# Editing a nanobody against a Caudoviricetes virion structural protein

A tyrosine, set between an aspartate and a glycine, stands out in the C-terminal loop of the target, a virion structural protein from Caudoviricetes. The sequence used here may be a single domain of that protein, and the binder is a nanobody (VHH).

Target sequence: MKYVMFKKVHKELTQYVPIVFPNIIVHADMAKAMLAGPLAGFVVHSAGEVSPLDMKPHGESSTLNVKADLPDDERRLLMNDYGAMYE

Starting binder: EVQLVESGGGVVQPGRSLRLSCAASGFTISDYAMHWVRQAPGKGLEWIGNILTTGRTRYNPSLKSLVTISRDDSTNTLYLQMNSLRAEDTAIYYCARNLLPGVFFYTYFALGSWGKGTLVTVSS

Predicted starting complex, target first:
């Protein structure tokens, strides 16, 4: 699967929101849809691919010209405590 | 194993209505926010809307008058009702589950699990 990590800065904290999606969808198309809609006011932080078995991020997005932000994106994708998505 | 299977796509005439289904297995559908997303051939992706664990729905403002999202917890099934279909509604329709369970209004768009999609073609 693919992912895009979105971020929004709130003073001293940064909110991260991961979107994981099928490989048939282009990274740039997903980012455009989310930024025009539910994630208005966010920006793209990082992107790449994830293994569906363990949700481990890797690689990059050529259409967004960003890489996976390792090791931090691994923690962001695996955490159930979204309070820790603020950094 | 988490699975989402969309169905109900096909060829329909303009002006008709269509209901898509998304059968969920491996999790309880009411524990997660659920979404509908579509992609037209050769075009960008469009978020249609969602239904929260509380049953509250939210819609893309451009589609709000044309679509209704509902959930049947007894069958673990998500629905998309589309009315007055137009040629621009031709797309692959995906259902998607939030990455995390529960009611998280500020993170409810963290999509994680997706179906394979169902094709809707609006053609005369």
């Amino acid at each position: 699967m693919k992912y895009v990590m979105f971020k929004k800065v709130h003073k001293e904290l940064t909110q991260y929101v991961p979107i994981v999606f099928p490989n048939i969808i282009v990274h740039a198309d997903m980012a455009k849809a989310m930024l025009a809609g539910p994630l208005a006011g966010f920006v793209v932080h990082s992107a790449g691919e994830v293994s569906p078995l363990d949700m481990k991020p890797h690689g990059e997005s050529s259409t967004l010209n960003v890489k996976a932000d390792l090791p931090d994106d691994e923690r962001r994708l695996l955490m159930n405590d979204y309070g820790a998505m603020y950094e | 194993e988490v699975q989402l299977v969309e169905s109900g796509g096909g060829v329909v005439q303009p002006g008709r209505s269509l209901r898509l289904s998304c059968a969920a297995s491996g999790f309880t559908i009411s524990d997660y926010a659920m979404h509908w997303v579509r992609q037209a051939p050769g075009k960008g992706l469009e978020w249609i809307g969602n239904i929260l664990t509380t049953g509250r729905t939210r819609y893309n403002p451009s589609l709000k008058s044309l679509v209704t999202i509902s959930r049947d917890d007894s069958t673990n099934t998500l629905y998309l009702q589309m009315n007055s279909l137009r040629a621009e509604d031709t797309a692959i329709y995906y259902c998607a589950r939030n990455l995390l369970p529960g009611v998280f209004f500020y993170t409810y768009f963290a999509l994680g699990s997706w179906g394979k999609g169902t094709l809707v073609t609006v053609s005369s």

Numbering runs sequentially along each chain, with no antibody scheme, which makes that tyrosine target Y82. All structures and outcomes here are model predictions, and none is measured. Each step edits the current lead, the best binder so far.

## Step 1: F109V

Binder F109 lies in CDR3, and its contacts are unknown because the starting design has no reliable pose. The predicted effect of F109V on binding is favorable. V109 rests against target I19 and P38, nonpolar partners that plausibly suit it, though the contacts do not explain why phenylalanine does worse here. The variant becomes the current lead.

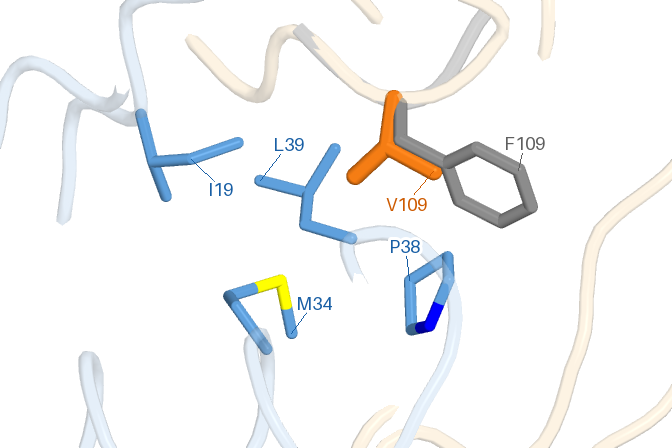
F109V beside target I19, M34, P38 and L39, with the old side chain in gray, the new one in orange and target residues in blue. Each close-up shows one of several predicted models, with close polar atoms joined by dashes; a bond that most other predictions lack is treated as absent in the text.

## Step 2: V109G

This edit removes the side chain that meets target I19 and P38. Note on V109G: predicted binding goes down. The binder can no longer be placed with confidence, probably because glycine leaves that nonpolar patch uncovered and loosens the loop. V109 stays.

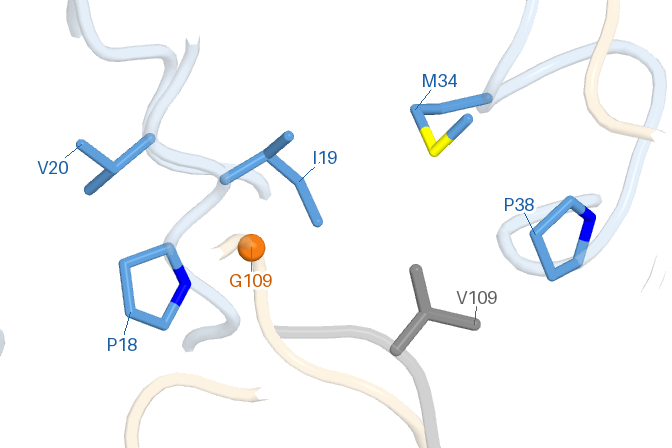
V109G laid onto the earlier pose, with target P18, I19, V20, M34 and P38.

## Step 3: L100F/V103L/F104Y/G112S

In CDR3, L100 contacts target N80, F104 leans on target Y82, G112 grazes target M1 and V20, and V103 has no lasting partner. With these four edits, the modelled association seems to deteriorate sharply. No dependable pose remains, and the loss cannot be assigned to any one edit. The set is dropped.

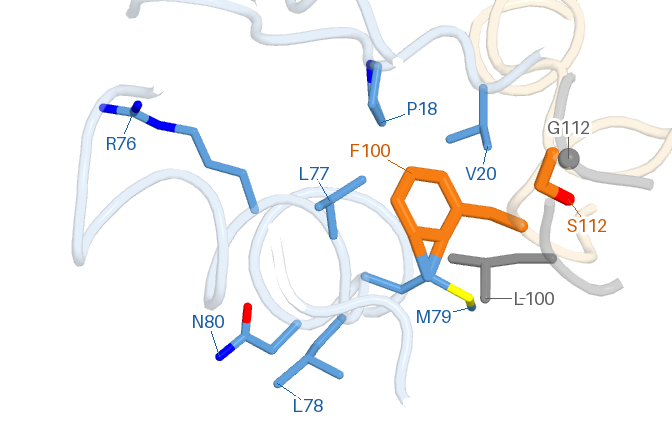
L100F and G112S with target P18, V20 and R76 through N80.

## Step 4: Y106F

CDR3 residue Y106, which only brushes target Q15, loses its hydroxyl. Next to the current lead, the Y106F variant is predicted to bind worse. F106 holds no stable contact with the target. The hydroxyl may be useful, but so faint a contact explains little. Y106 is kept.

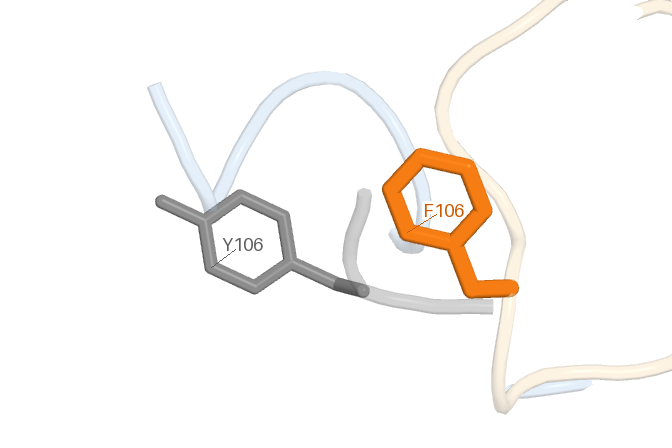
Y106F, with the old binder laid onto the new pose and no target residue near enough to draw.

## Step 5: V109R

Arginine replaces the CDR3 valine that sits against target I19 and P38. If V109R is made, the binder is expected to bind far worse. Its placement becomes uncertain, and a likely reason is the cost of burying a charge among nonpolar side chains. The current lead is unchanged.

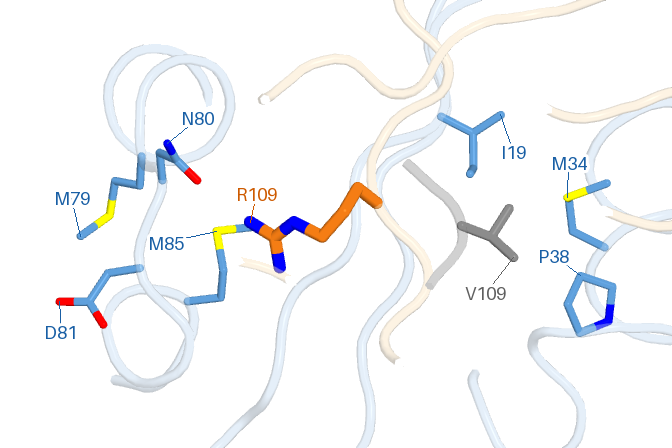
V109R laid onto the earlier pose, among target residues including I19, M34, P38 and M85.

## Step 6: L99I/P101L/F105M/L111Y

Within CDR3, L99 touches target L77, while P101 and F105 have no regular partners. L111 lies against target I19 and forms a backbone hydrogen bond with target V20, in a strand. The computed effect of these edits is strongly detrimental, and no reliable pose emerges. Tyrosine might disturb the backbone pairing, or losing proline might relax the loop, but this step cannot separate the causes. None of the edits is kept.

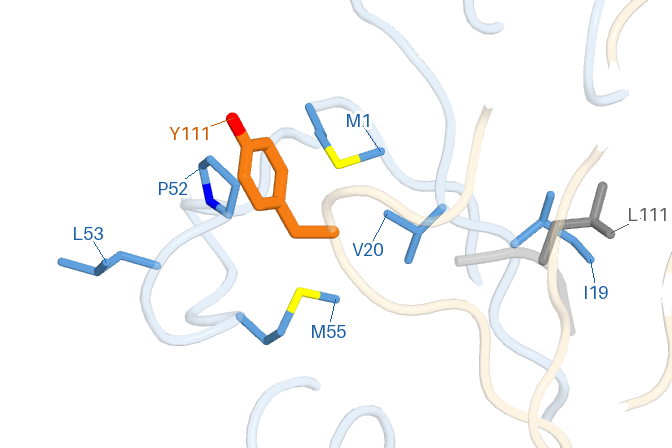
L111Y laid onto the earlier pose, with target M1, I19, V20, P52, L53 and M55.

## Step 7: L100F

CDR3 residue L100, in contact with target N80, now changes alone. Note on L100F: predicted binding goes up. F100 retains target N80 and adds P18, L77 and M79. The broad ring appears to bridge nonpolar groups on the strand and the helix, which also shows that a failed set, as in step 3, can contain a useful edit. L100F joins the current lead.

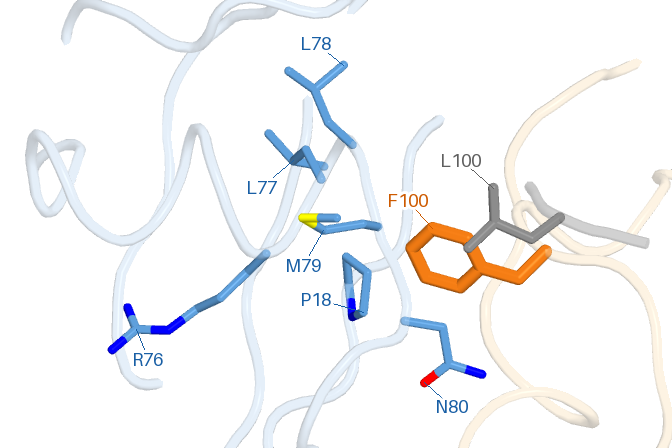
L100F with target P18 and R76 through N80.

## Step 8: F100D

A short, acidic side chain replaces the ring that spans target P18, L77, M79 and N80. With F100D, the modelled association seems to weaken. D100 touches target N80 and Y82, and binder framework residue L45 picks up target D29. These gains probably cannot repay the lost hydrophobic contact, so F100 stays.

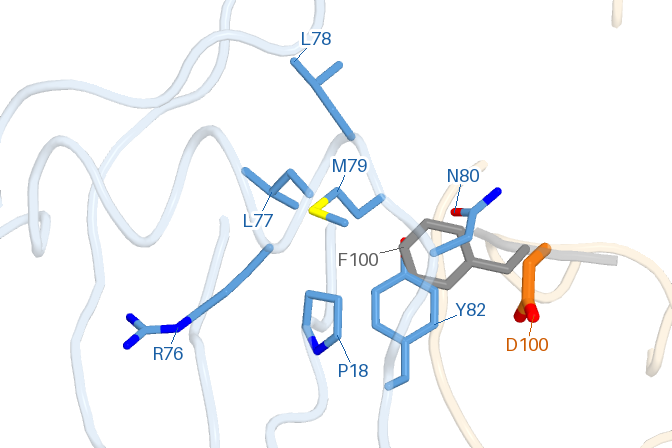
F100D with target P18, R76 through N80, and Y82.

## Step 9: A110I

The methyl group of CDR3 residue A110 sits against target P18. Next to the current lead, the A110I variant is predicted to bind far worse. The pose shifts, and I110 makes a backbone hydrogen bond with target V20. Binder L99 and F100 both lose target P18, and F100 also loses target L77. The branched side chain seems too large to fit without displacing the loop. A110 is retained.

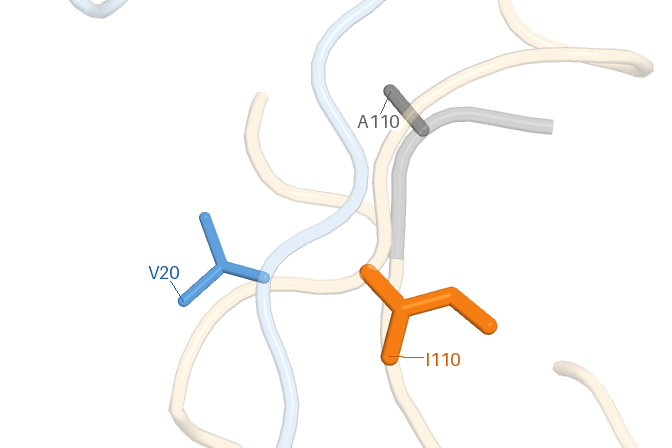
A110I near target V20, with the old binder laid onto the new pose.

## Step 10: I29F/F104Y/T107L/V109G

Binder I29 in CDR1 and T107 in CDR3 have no persistent contacts. F104 skims target N80, and V109 now meets target P38 and L39. If these edits are made, the binder is expected to bind worse. F29 and Y104 find no steady partner, L107 grazes target V17, G109 grazes target V17 and P18, and binder L45 gains target D29. Losing the valine is a plausible cause, given step 2, but is not isolated here. The current lead stands.

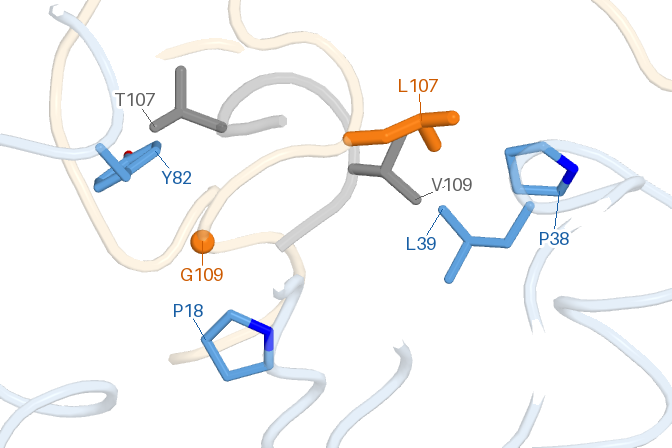
V109G and T107L with target P18, P38, L39 and Y82, the old binder laid onto the new pose.

## Step 11: L111Y

This time L111 changes alone, at the point where CDR3 touches target I19 and pairs with the backbone of target V20. The predicted effect of L111Y is severely detrimental. The model finds no convincing placement, which suggests that a large, rigid ring cannot be housed where the two backbones meet. The edit is discarded.

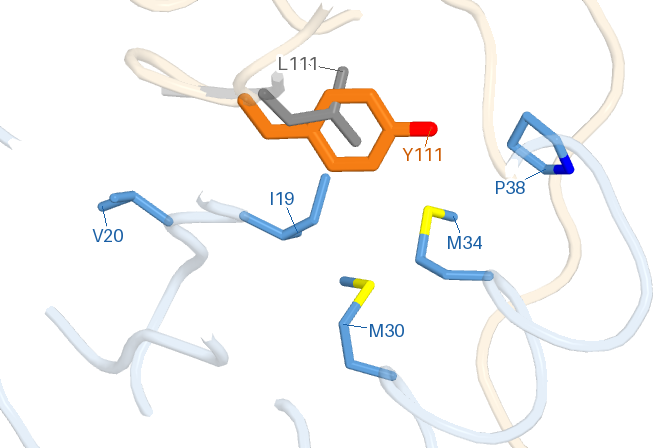
L111Y laid onto the earlier pose, with target I19, V20, M30, M34 and P38.

## Step 12: L111F

The same leucine, next to target I19 and V20, becomes a ring with no hydroxyl. Note on L111F: computed binding drops steeply. F111 keeps the bond to target V20 but trades target I19 for M55. Binder L99, F100 and A110 all lose target P18, although F100 gains target L78. Since both aromatics fare badly, ring bulk is a likelier problem than the hydroxyl. L111 stays.

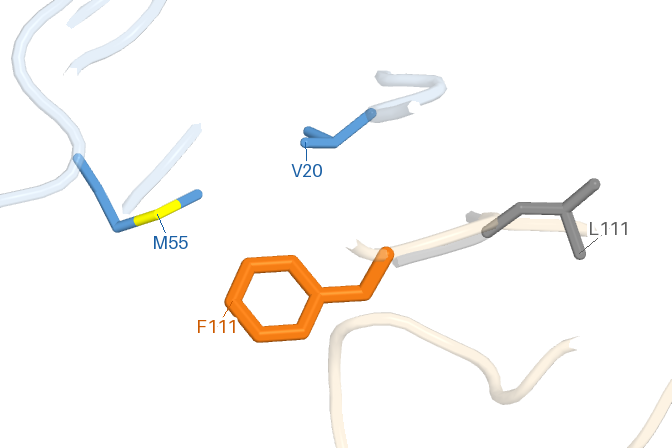
L111F with target V20 and M55, the old binder laid onto the new pose.

## Step 13: I29F/L111I

Binder I29 has no steady partner, while L111 still engages target I19 and V20. With I29F/L111I, the modelled association seems to improve. I111 preserves both interactions and also reaches target M34, and binder V109 gains target V17. F29 makes no lasting contact. The fit of isoleucine is one possible explanation, but neither edit is tested alone. Both enter the current lead.

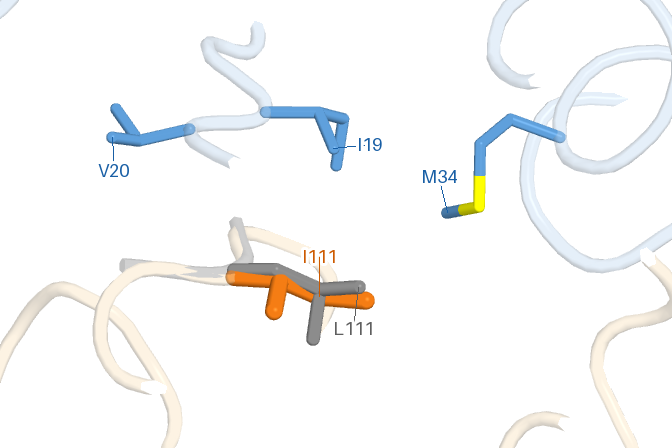
L111I with target I19, V20 and M34.

## Step 14: F104R/V109F/A110G/I111L

In CDR3, F104 now has no stable contact, V109 meets target V17 and L39, and A110 meets target P18. I111 touches target I19 and M34 while bonding to V20. Next to the current lead, this variant is predicted to bind better.

The pose shifts, and F109 spreads across target V17, I19, P38, L39 and M85. G110 lightly skirts target V17, P18 and I19. L111 lies against target I19 and forms backbone hydrogen bonds with both P18 and V20. Binder Y108 gains target N80 and A84, while R104 has no regular partner.

Glycine may let the loop settle closer to the strand and make room for the neighboring ring. That would fit phenylalanine's poorer showing in the starting design, but no single edit can take the credit. All four are carried forward.

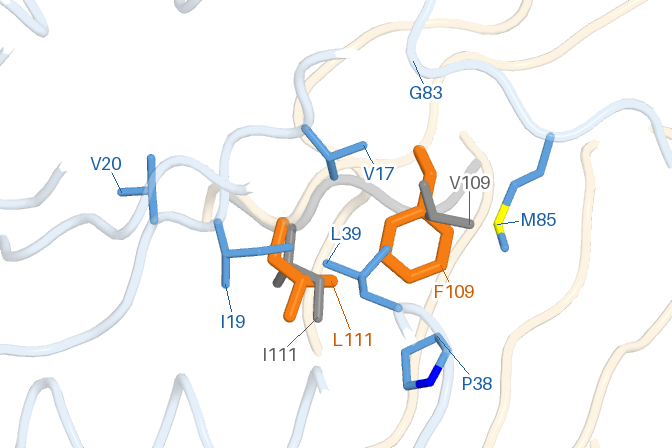
V109F and I111L with target V17, I19, V20, P38, L39, G83 and M85.

## Step 15: Y106F/L111P

Binder Y106 now rests on target A84 and Y86, and L111 pairs with target P18 and V20 while touching I19. If Y106F/L111P is made, the binder is expected to bind far worse. No trustworthy pose results. Proline lacks the backbone NH used in strand pairing, and Y106F was already unfavorable alone, so both may contribute. Neither is kept.

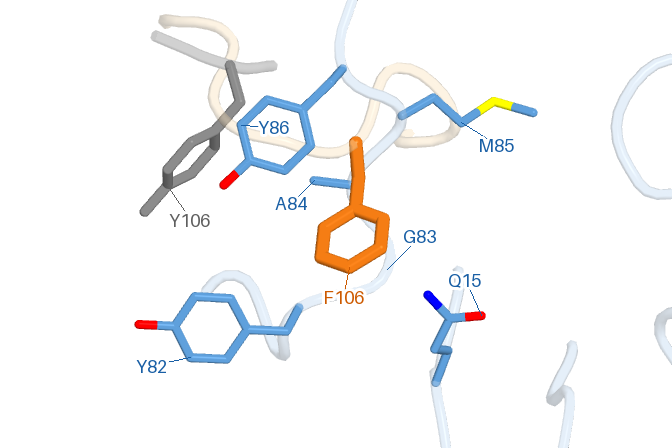
Y106F laid onto the earlier pose, with target Q15 and Y82 through Y86.

## Step 16: Y108N/L111Y

CDR3 residue Y108 lies along target N80, Y82 and A84, and L111 holds the target strand from P18 to V20. The predicted effect of Y108N/L111Y is strongly detrimental, and the binding geometry becomes uncertain. L111Y could be enough, as in step 11. Losing the ring at 108 may add to the cost, but its share is unknown. The current lead is unchanged.

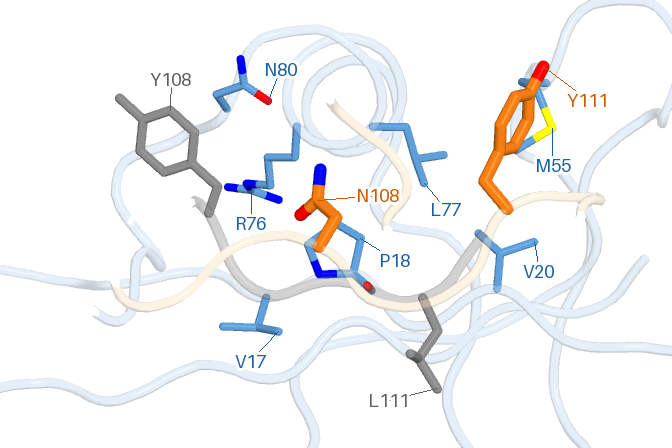
L111Y and Y108N laid onto the earlier pose, with target residues including V17, P18, V20 and N80.

## Step 17: G112W

Tryptophan replaces the CDR3 glycine that lightly touches target M1 and V20. Note on G112W: predicted binding falls sharply. W112 reaches target M55 in a shifted pose, while binder F100 loses target P18 and binder Y108 loses target N80 and A84. The indole probably levers the loop away from its other partners. G112 stays.

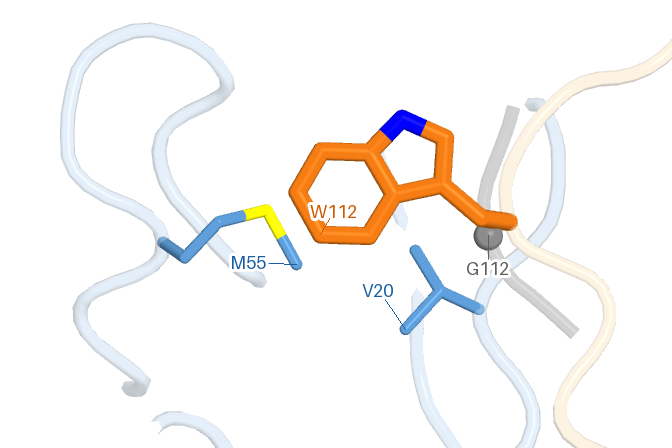
G112W with target V20 and M55.

## The resulting design

The best design overall comes from step 14 and is predicted to bind far better than the start, with a confidently modelled interface. Its net edits are I29F/L100F/F104R/A110G, since positions 109 and 111 return to their starting residues.

Final binder: EVQLVESGGGVVQPGRSLRLSCAASGFTFSDYAMHWVRQAPGKGLEWIGNILTTGRTRYNPSLKSLVTISRDDSTNTLYLQMNSLRAEDTAIYYCARNLFPGVRFYTYFGLGSWGKGTLVTVSS

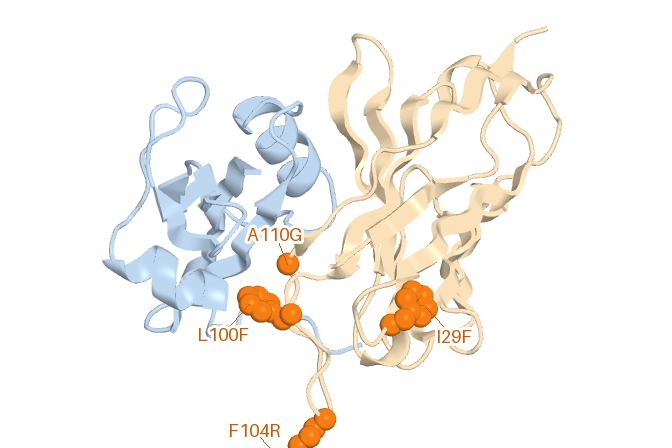
The whole final complex, with the target in pale blue, the binder in pale orange and side chains that differ from the start as orange spheres.

## What this target wants from a binder

The predictions favor a CDR3 that pairs its backbone with the target strand at P18 and V20. Binder position 111 makes those bonds and does best as leucine or isoleucine against target I19. Its neighbors are small in the better designs, with alanine or glycine at 110 and glycine at 112.

Hydrophobic and aromatic side chains are favored around that pairing. Binder F100 spans target P18, L77 and N80, with binder L99 also on P18. Position 109 covers the patch around target I19, P38 and L39, as valine or phenylalanine depending on the surrounding sequence. Binder Y106 and Y108 lie along the target's C-terminal loop, where binder T107 bonds to the backbone of target M85.

Several unedited positions complete the modelled interface, so their preferences are untested. Framework L45 and W47 cover target I25, M30, A33, M34 and P38. Framework W114 bonds to the backbone of target V20 and touches F21, P22, I25 and M30, while CDR2 residues L52 and R56 meet target E87.

The predictions argue against aspartate at binder position 100, glycine or arginine at 109, aromatic rings and probably proline at 111, bulk at 110 or 112, and removal of the Y106 hydroxyl. Both variants that reach target M55 with a ring give up contact with target P18 and fare far worse, so added bulk is favored only where the rest of the loop can keep its partners.